Side-chain swaps in a nanobody against a luciferase domain-containing protein

The target was a luciferase domain-containing protein from Streptosporangiaceae.

Target sequence: MLSRWRPVRDDSNMAVRAHTSDRSTEGVANVAAQLVRWPDLALKRTRRGLGFRSGGREIVRMPGDHTAELLLTTAVIDRWARVLTDCRRVTPGRDAGWVTMTIEGKADADLFLSLVSVAIKVNQASR

Starting nanobody, numbered sequentially rather than by an antibody scheme: QVQLQESGGGLVQPGGSLRLSCAASGTTVSSSVMGWYRQAPGKERELVASIFATGFKMYAESVEGRFTISRDNVKNTLYLQMNSLKPEDTAMYYCRDFDTDSWGQGTQVTVSS

This is the structural model for those sequences.
């Protein structure tokens, strides 16, 4: 089976519907749509994609359709090492204090949103 | 200052149930990342369940489907409902507030016939 959902196949009509995908339930687009409503975050557009700032500091980056990055700080990463390791969907980022997450479904989105709430709190405390 | 007080442990037969409570003061359970850990004799303390401020919950694979973490915001109390208990669940159970890195004193759960 090529996917969970088969394209509707009637050879006269299917090409049009095969280009339609439900992006509202997958990837970073759903996360971004929710984050724009959060009062503690300001949307930032860059050449590299969407980002979000808290208190003037960029804490969320979305460089691809399924990739999000989050500034948790080194202190939180160290304190939470076992929790983050158990997730398996959260990996250390290239920059110190950042983590990377691939977002492919609702569970990933919910986890990332939960981690953003932590990041807002931690980055406010450090200021 | 943060204080966490666990209760609800005890002796229970295999297949039985217990509900652990963690009453908190000096912190707000609903706005913190909270978790339950356990430590069996001779073993390291391990994370059993956690709940984020958003309500998102995570479970160790060994307890998923049998344990449920929850909270009561009015009582400022964290809970762990433990069903279908097994002898390997025998341990001291601890409440943790991740935001303040605070721990309770623990409550003993013993599962044996």
């Amino acid at each position: 089976m090529l996917s969970r959902w088969r394209p509707v196949r009637d050879d006269s009509n299917m090409a049009v519907r095969a280009h339609t995908s439900d992006r509202s339930t997958e990837g970073v687009a759903n996360v971004a749509a929710q984050l724009v409503r959060w009062p503690d975050l300001a949307l930032k557009r860059t050449r590299r994609g969407l980002g979000f700032r808290s208190g003037g500091r960029e804490i969320v980056r979305m460089p691809g359709d399924h990739t999000a990055e989050l500034l948790l700080t080194t202190a939180v990463i160290d304190r939470w090492a076992r929790v983050l390791t158990d997730c398996r969907r959260v990996t250390p980022g290239r920059d110190a204090g950042w983590v990377t997450m691939t977002i492919e479904g609702k569970a990933d989105a919910d986890l990332f949103l939960s981690l953003v709430s932590v990041a807002i709190k931690v980055n406010q405390a450090s200021r | 200052q943060v204080q966490l007080q666990e209760s609800g442990g005890g002796l229970v037969q295999p297949g039985g149930s217990l509900r652990l409570s963690c009453a908190a003061s000096g912190t707000t359970v609903s706005s913190s990342v909270m978790g339950w850990y356990r430590q069996a004799p001779g073993k390291e303390r391990e994370l059993v369940a956690s709940i984020f401020a958003t309500g998102f919950k995570m479970y160790a694979e060994s307890v998923e489907g049998r344990f449920t973490i929850s909270r009561d915001n009015v009582k400022n109390t964290l809970y762990l409902q433990m069903n279908s208990l097994k002898p390997e669940d025998t341990a001291m159970y601890y409440c943790r507030d991740f935001d303040t890195d605070s721990w309770g004193q623990g409550t003993q759960v013993t599962v044996s016939s």

All structures and binding changes described here were computed, and none was observed in an experiment.

1. The first design, p.Ser32Gly + p.Phe98Val, was predicted to bind more weakly than the starting nanobody. In CDR3, valine kept the backbone hydrogen bond to target Arg79 and the packing on Trp80, but did not reach Val83 as phenylalanine had. In CDR1, serine and glycine alike only grazed target Lys121. Reduced nonpolar contact was a plausible cause, although the swaps were not separated.

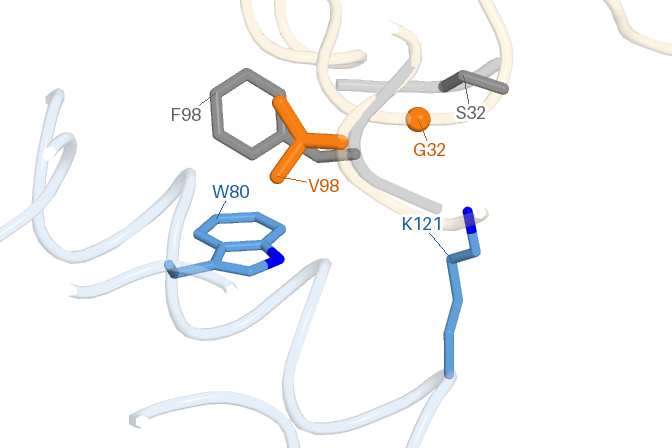
The p.Ser32Gly + p.Phe98Val swaps near target Trp80 and Lys121, with old side chains in gray, new ones in orange and target residues in blue. Throughout, dashed lines are the polar contacts of just the one model drawn; the discussion ignores those that don't recur across predictions.

2. On its own, p.Phe98Ala also gave weaker predicted binding than the start. The model could not place this nanobody on the target with confidence. A methyl group presumably covered too little of the surface that phenylalanine had occupied on target Trp80 and Val83.

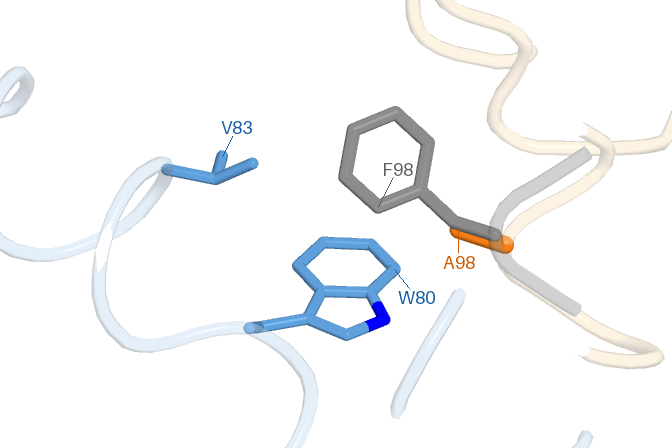
The p.Phe98Ala swap with target Trp80 and Val83.

3. With p.Val33Phe in CDR1, the nanobody was predicted to bind more weakly. The new ring lay against target Trp80, as valine had, and binder Glu61 gained contact with target Arg6. However, binder Phe52 lost its packing on Trp80, and binder Leu47 no longer touched target Val83. The larger side chain may have crowded its neighbors away from the target.

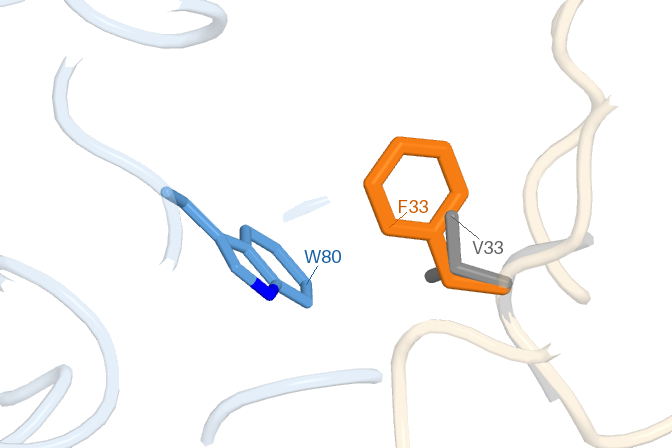
The p.Val33Phe swap beside target Trp80.

4. The CDR3 swap p.Asp99Gly was predicted to bind far more weakly. Aspartate had formed a salt bridge with target Lys121 and a backbone hydrogen bond to Arg79, whereas the glycine design had no reliable binding position. Loss of the charge pair, perhaps compounded by a more flexible loop, was the likely reason.

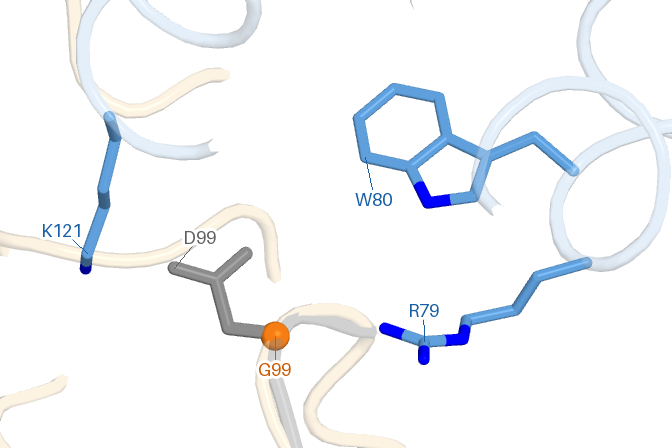
The p.Asp99Gly swap laid onto the earlier pose, with target Arg79, Trp80 and Lys121.

5. The design carrying p.Val33Asn was predicted to bind more tightly and became the running best. Asparagine packed on target Trp80 just as valine had, while the nanobody shifted and binder Phe98 lost contact with target Val83. These contacts did not explain the gain, though a compact amide may have suited a space in which phenylalanine had seemed too large.

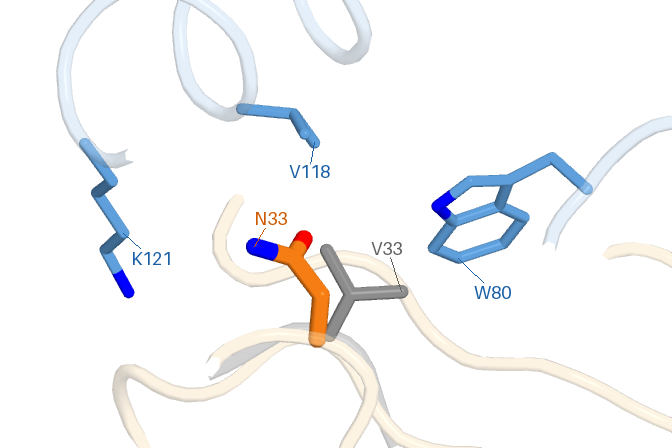
The p.Val33Asn swap with target Trp80, Val118 and Lys121.

6. Adding p.Thr54Asn + p.Gly55Thr in CDR2 made predicted binding far weaker than that of the running best. Thr54 had packed against and hydrogen-bonded to target Ser114, while Gly55 had made no consistent contact. The new design could not be positioned reliably. Either asparagine was a poor partner for Ser114 or the loop needed glycine's backbone freedom, and the paired swaps could not distinguish these possibilities.

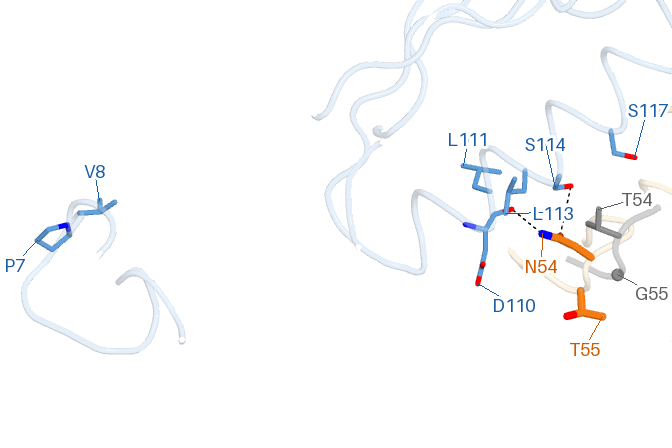
The p.Thr54Asn + p.Gly55Thr swaps near target Asp110, Leu111, Ser114 and Ser117.

7. The p.Phe52Leu design, also altered in CDR2, was predicted to bind far more weakly. Phe52 had rested on a largely nonpolar helical surface formed by target Trp80, Leu111, Ser114, Leu115 and Val118. With leucine, no convincing complex emerged. Hydrophobicity alone was apparently insufficient here, and the breadth of a flat ring probably mattered.

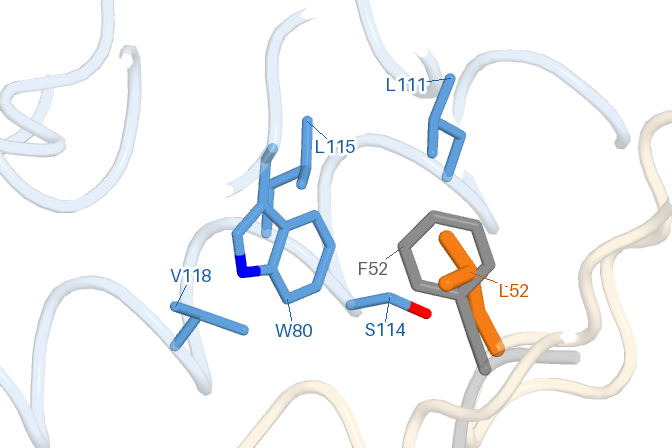
The p.Phe52Leu swap among target Trp80, Leu111, Ser114, Leu115 and Val118.

8. Far weaker binding was likewise predicted for p.Phe52Leu + p.Ala53Val. Binder Ala53 had only brushed target Ser117 and Lys121, and enlarging it did not restore a dependable binding position. Because the leucine swap had been enough to cause a large loss, this design said little about valine itself.

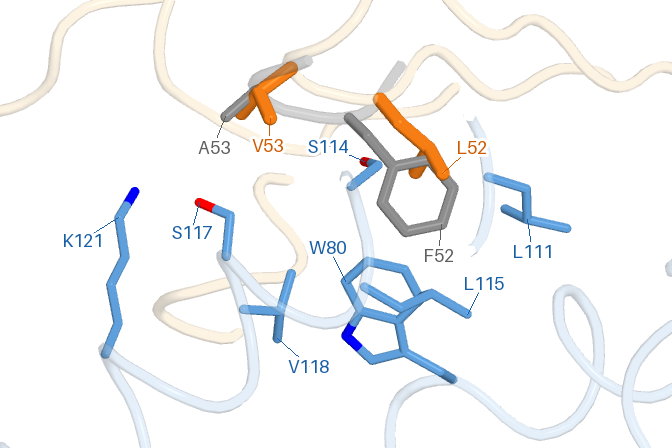
The p.Phe52Leu + p.Ala53Val swaps with target Trp80, Leu115, Ser117, Val118 and Lys121.

9. The combination p.Ala53Leu + p.Gly55Tyr was predicted to bind far more weakly than the running best. It put bulky side chains in place of small CDR2 residues that had made little or no contact, and the placement of the nanobody became uncertain. Crowding or a distorted loop could have disturbed neighboring Phe52 and Thr54, but neither swap could be singled out.

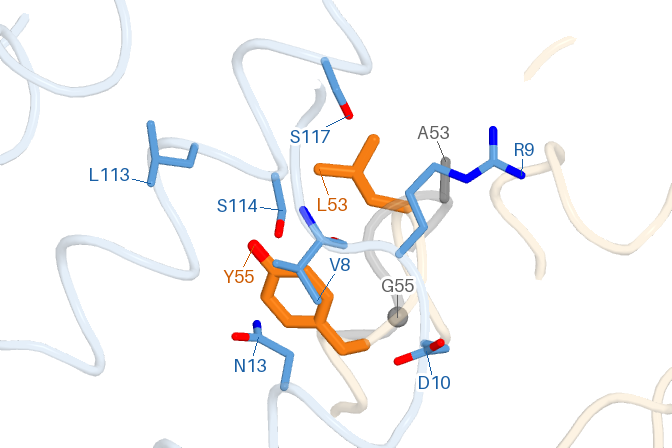
The p.Ala53Leu + p.Gly55Tyr swaps laid onto the earlier pose, near target Val8, Arg9, Ser114 and Ser117.

10. With p.Asp101Asn in CDR3, predicted binding stayed about the same, and the swap was not kept. Both side chains packed on target Arg79, which suggested that the negative charge was dispensable here. The nanobody shifted toward the target's N-terminal loop: binder Leu47 met Trp5, binder Phe56 met Pro7, and the backbone of binder Lys57 hydrogen-bonded to that of Val8. These additions brought no net advantage.

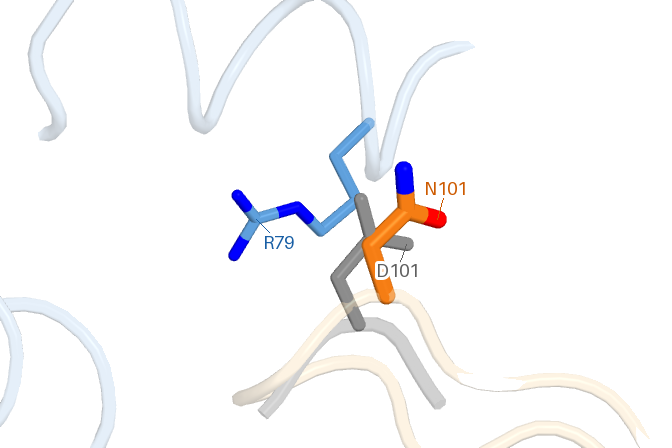
The p.Asp101Asn swap beside target Arg79.

11. The p.Asn33Asp + p.Asp99Gln design was predicted to bind more weakly. The nanobody adopted a different pose, in which Asp33 formed a salt bridge with target Arg79 instead of packing on Trp80. Gln99 lacked the former salt bridge to target Lys121 and only skimmed Arg79 and Arg82. Moving the negative charge from CDR3 to CDR1 thus seemed a poor exchange, although either swap could have contributed.

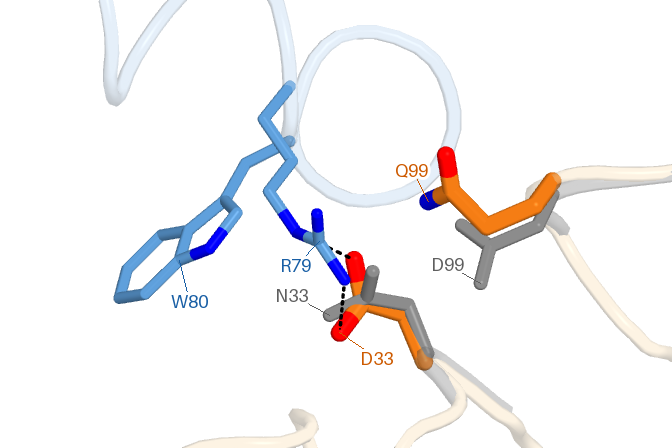
The p.Asn33Asp + p.Asp99Gln swaps with target Arg79 and Trp80.

12. Two CDR1 swaps, p.Ser30Lys + p.Asn33His, also weakened predicted binding. Neither serine nor lysine at position 30 held a steady contact, and histidine still packed on target Trp80. In a shifted pose, binder Leu47, Phe56 and Tyr59 gained contact with target Trp5, Pro7 and Val8, respectively, so the contacts offered no clear explanation. A ring at position 33 may again have been too bulky, but an effect of the lysine could not be excluded.

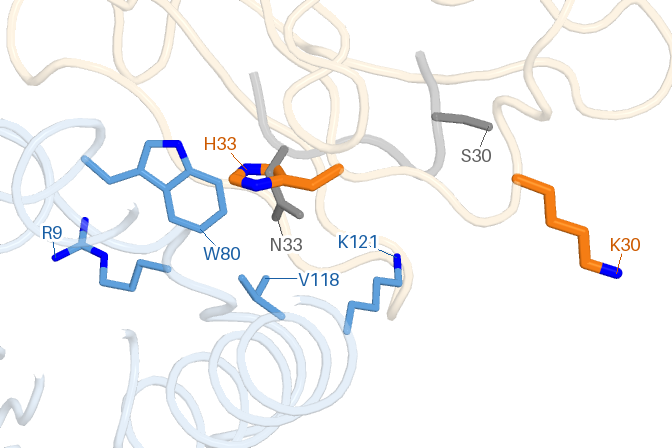
The p.Ser30Lys + p.Asn33His swaps with target Arg9, Trp80, Val118 and Lys121.

13. The CDR2 swap p.Ser50Asn was predicted to bind far more tightly, and it joined p.Val33Asn in the running best. Serine had lightly touched target Trp80, and asparagine lightly touched both Trp80 and Val83 as the pose shifted. So small a change in contact did not account for so large a gain. The amide may have helped indirectly, by supporting nearby binder side chains or changing how the nanobody was seated.

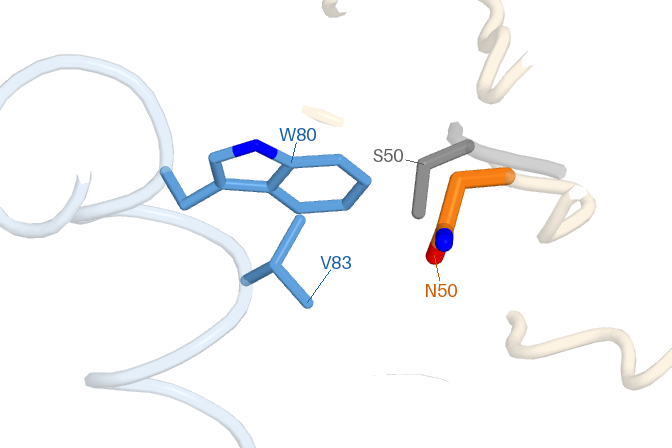
The p.Ser50Asn swap beside target Trp80 and Val83.

14. With p.Tyr59Trp + p.Phe98Ile, the nanobody was predicted to bind more tightly still, and both swaps were carried forward. In CDR2, Tyr59 had scarcely reached target Arg4 and Trp5, whereas Trp59 packed on Val8 and formed a hydrogen bond between its backbone and that of Arg6. Ile98 retained the backbone bond to target Arg79 and the contact with Trp80, and added packing on Arg79. In the framework, binder Tyr37 met target Arg82, and binder Glu61 packed on and formed a salt bridge with target Arg6. A better hold on both the loop and the helix was a reasonable explanation, but the credit could not be divided.

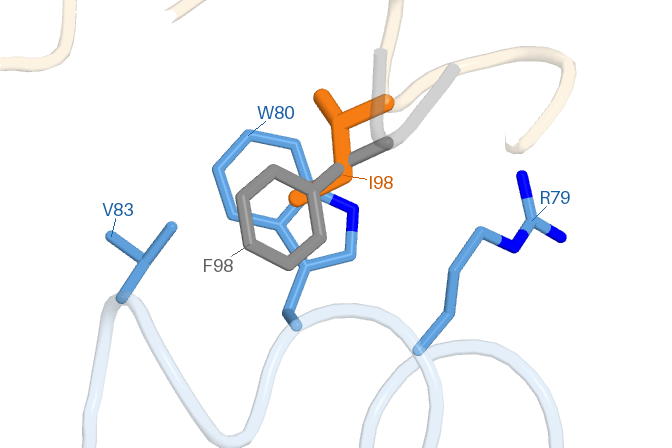
The p.Phe98Ile swap with target Arg79, Trp80 and Val83.

15. Against this new running best, p.Met58Gln + p.Asp99Tyr was predicted to bind far more weakly. Met58 in CDR2 had packed on target Trp5 and Val83, while Asp99 had engaged Lys121 and, through a backbone hydrogen bond, Arg79. The model found no trustworthy arrangement for the variant. It put a polar amide at a nonpolar contact and removed a charge pair, either of which might have been costly.

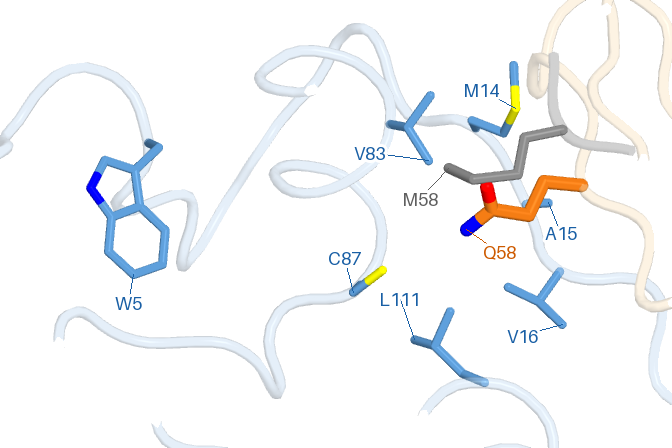
The p.Met58Gln swap near target Trp5, Val83, Cys87 and Leu111.

16. Enlarging a CDR2 ring through p.Phe56Trp gave far weaker predicted binding. Tryptophan kept the contacts with target Pro7 and Asp110 but traded Leu111 for Ala107. The pose shifted, and although binder Asn33 reached target Val118, binder Phe52, Tyr37 and Glu61 lost their packing on target Leu111, Arg82 and Arg6, respectively. The indole was probably too large to fit without unseating other parts of the interface.

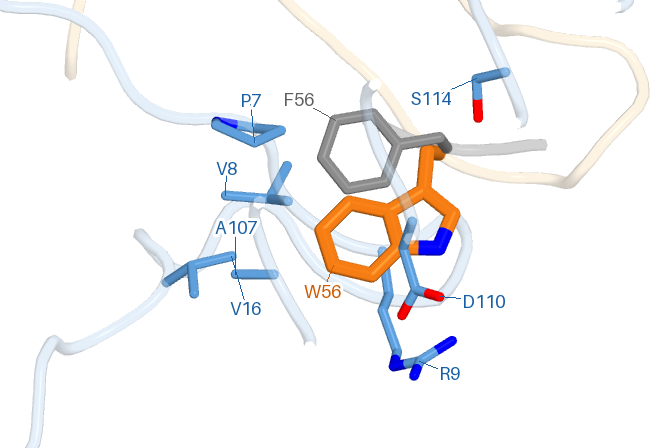
The p.Phe56Trp swap with target Pro7, Ala107, Asp110 and Ser114.

17. The p.Ile98His design was predicted to bind far more weakly. Histidine still touched target Trp80 but lost both the packing and the backbone hydrogen bond at Arg79. Binder Arg96 gained packing on Arg79, while binder Tyr37 left target Arg82 and the salt bridge from binder Glu61 to target Arg6 disappeared. Since phenylalanine had been accommodated here, histidine's polarity was a likelier problem than its ring.

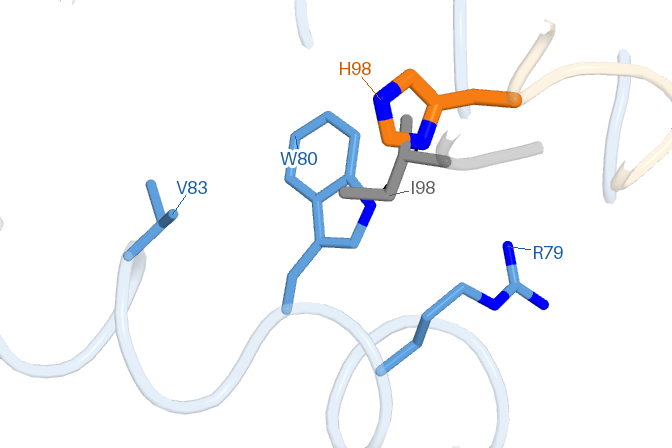
The p.Ile98His swap with target Arg79, Trp80 and Val83.

18. Alone, p.Asp99Tyr was predicted to bind far more weakly than the running best. Tyrosine could not reproduce the salt bridge to target Lys121, and the model gave no credible pose. As with glycine and glutamine, the missing carboxylate was the likely cause. This swap was also sufficient to explain the loss in design 15, leaving the effect of p.Met58Gln unresolved.

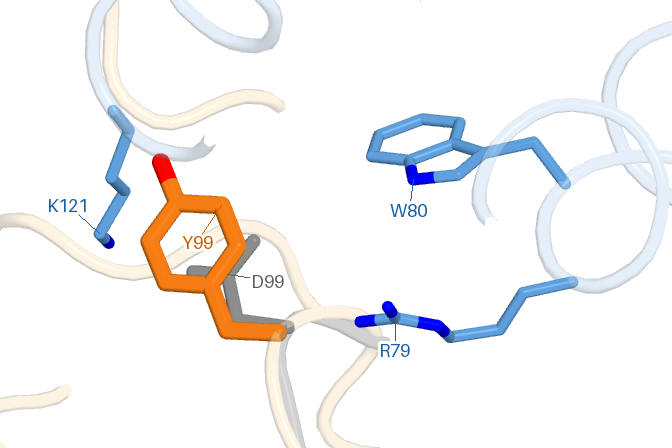
The p.Asp99Tyr swap laid onto the earlier pose, with target Arg79, Trp80 and Lys121.

The best design overall was design 14, carrying p.Val33Asn + p.Ser50Asn + p.Tyr59Trp + p.Phe98Ile. It was predicted to bind far more tightly than the start, and its interface was modelled with confidence.

Final nanobody sequence: QVQLQESGGGLVQPGGSLRLSCAASGTTVSSSNMGWYRQAPGKERELVANIFATGFKMWAESVEGRFTISRDNVKNTLYLQMNSLKPEDTAMYYCRDIDTDSWGQGTQVTVSS

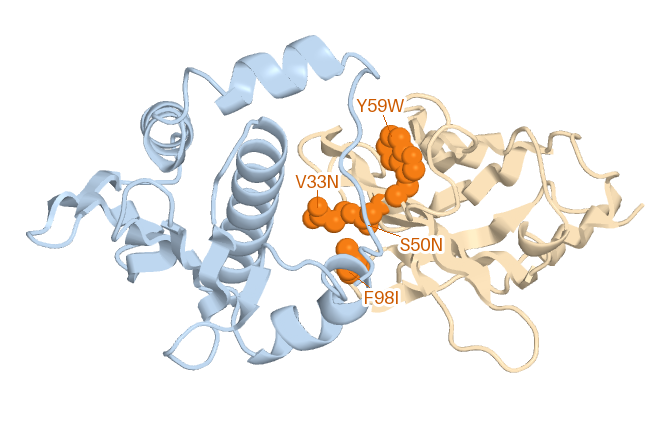
The whole final complex, with the target in pale blue, the nanobody in pale orange and side chains that differ from the start as orange spheres.

The predictions favored a binder that covered the target's nonpolar helical surface and paired with the basic residues around it. Binder Phe52 supplied a broad ring against target Trp80, Leu111, Leu115 and Val118, while Phe56 fitted against Pro7, Asp110 and Leu111. Position 99 called for an acidic side chain facing target Lys121, and position 98 for a substantial nonpolar one, isoleucine or phenylalanine, against Trp80. Asparagine was preferred at binder positions 33 and 50, for reasons the contacts left open. The best design also held the target's N-terminal loop through backbone hydrogen bonds from Lys57 and Trp59, packing by Met58, and salt bridges from Glu61 and Glu64 to Arg6.

The predictions argued against leucine at binder position 52, tryptophan at 56, rings at 33, small or polar residues at 98, and any loss of charge at 99, whereas the charge at 101 appeared optional. They also favored leaving Ala53, Thr54 and Gly55 intact, with Thr54 hydrogen-bonded to target Ser114, although these positions were only changed in paired swaps.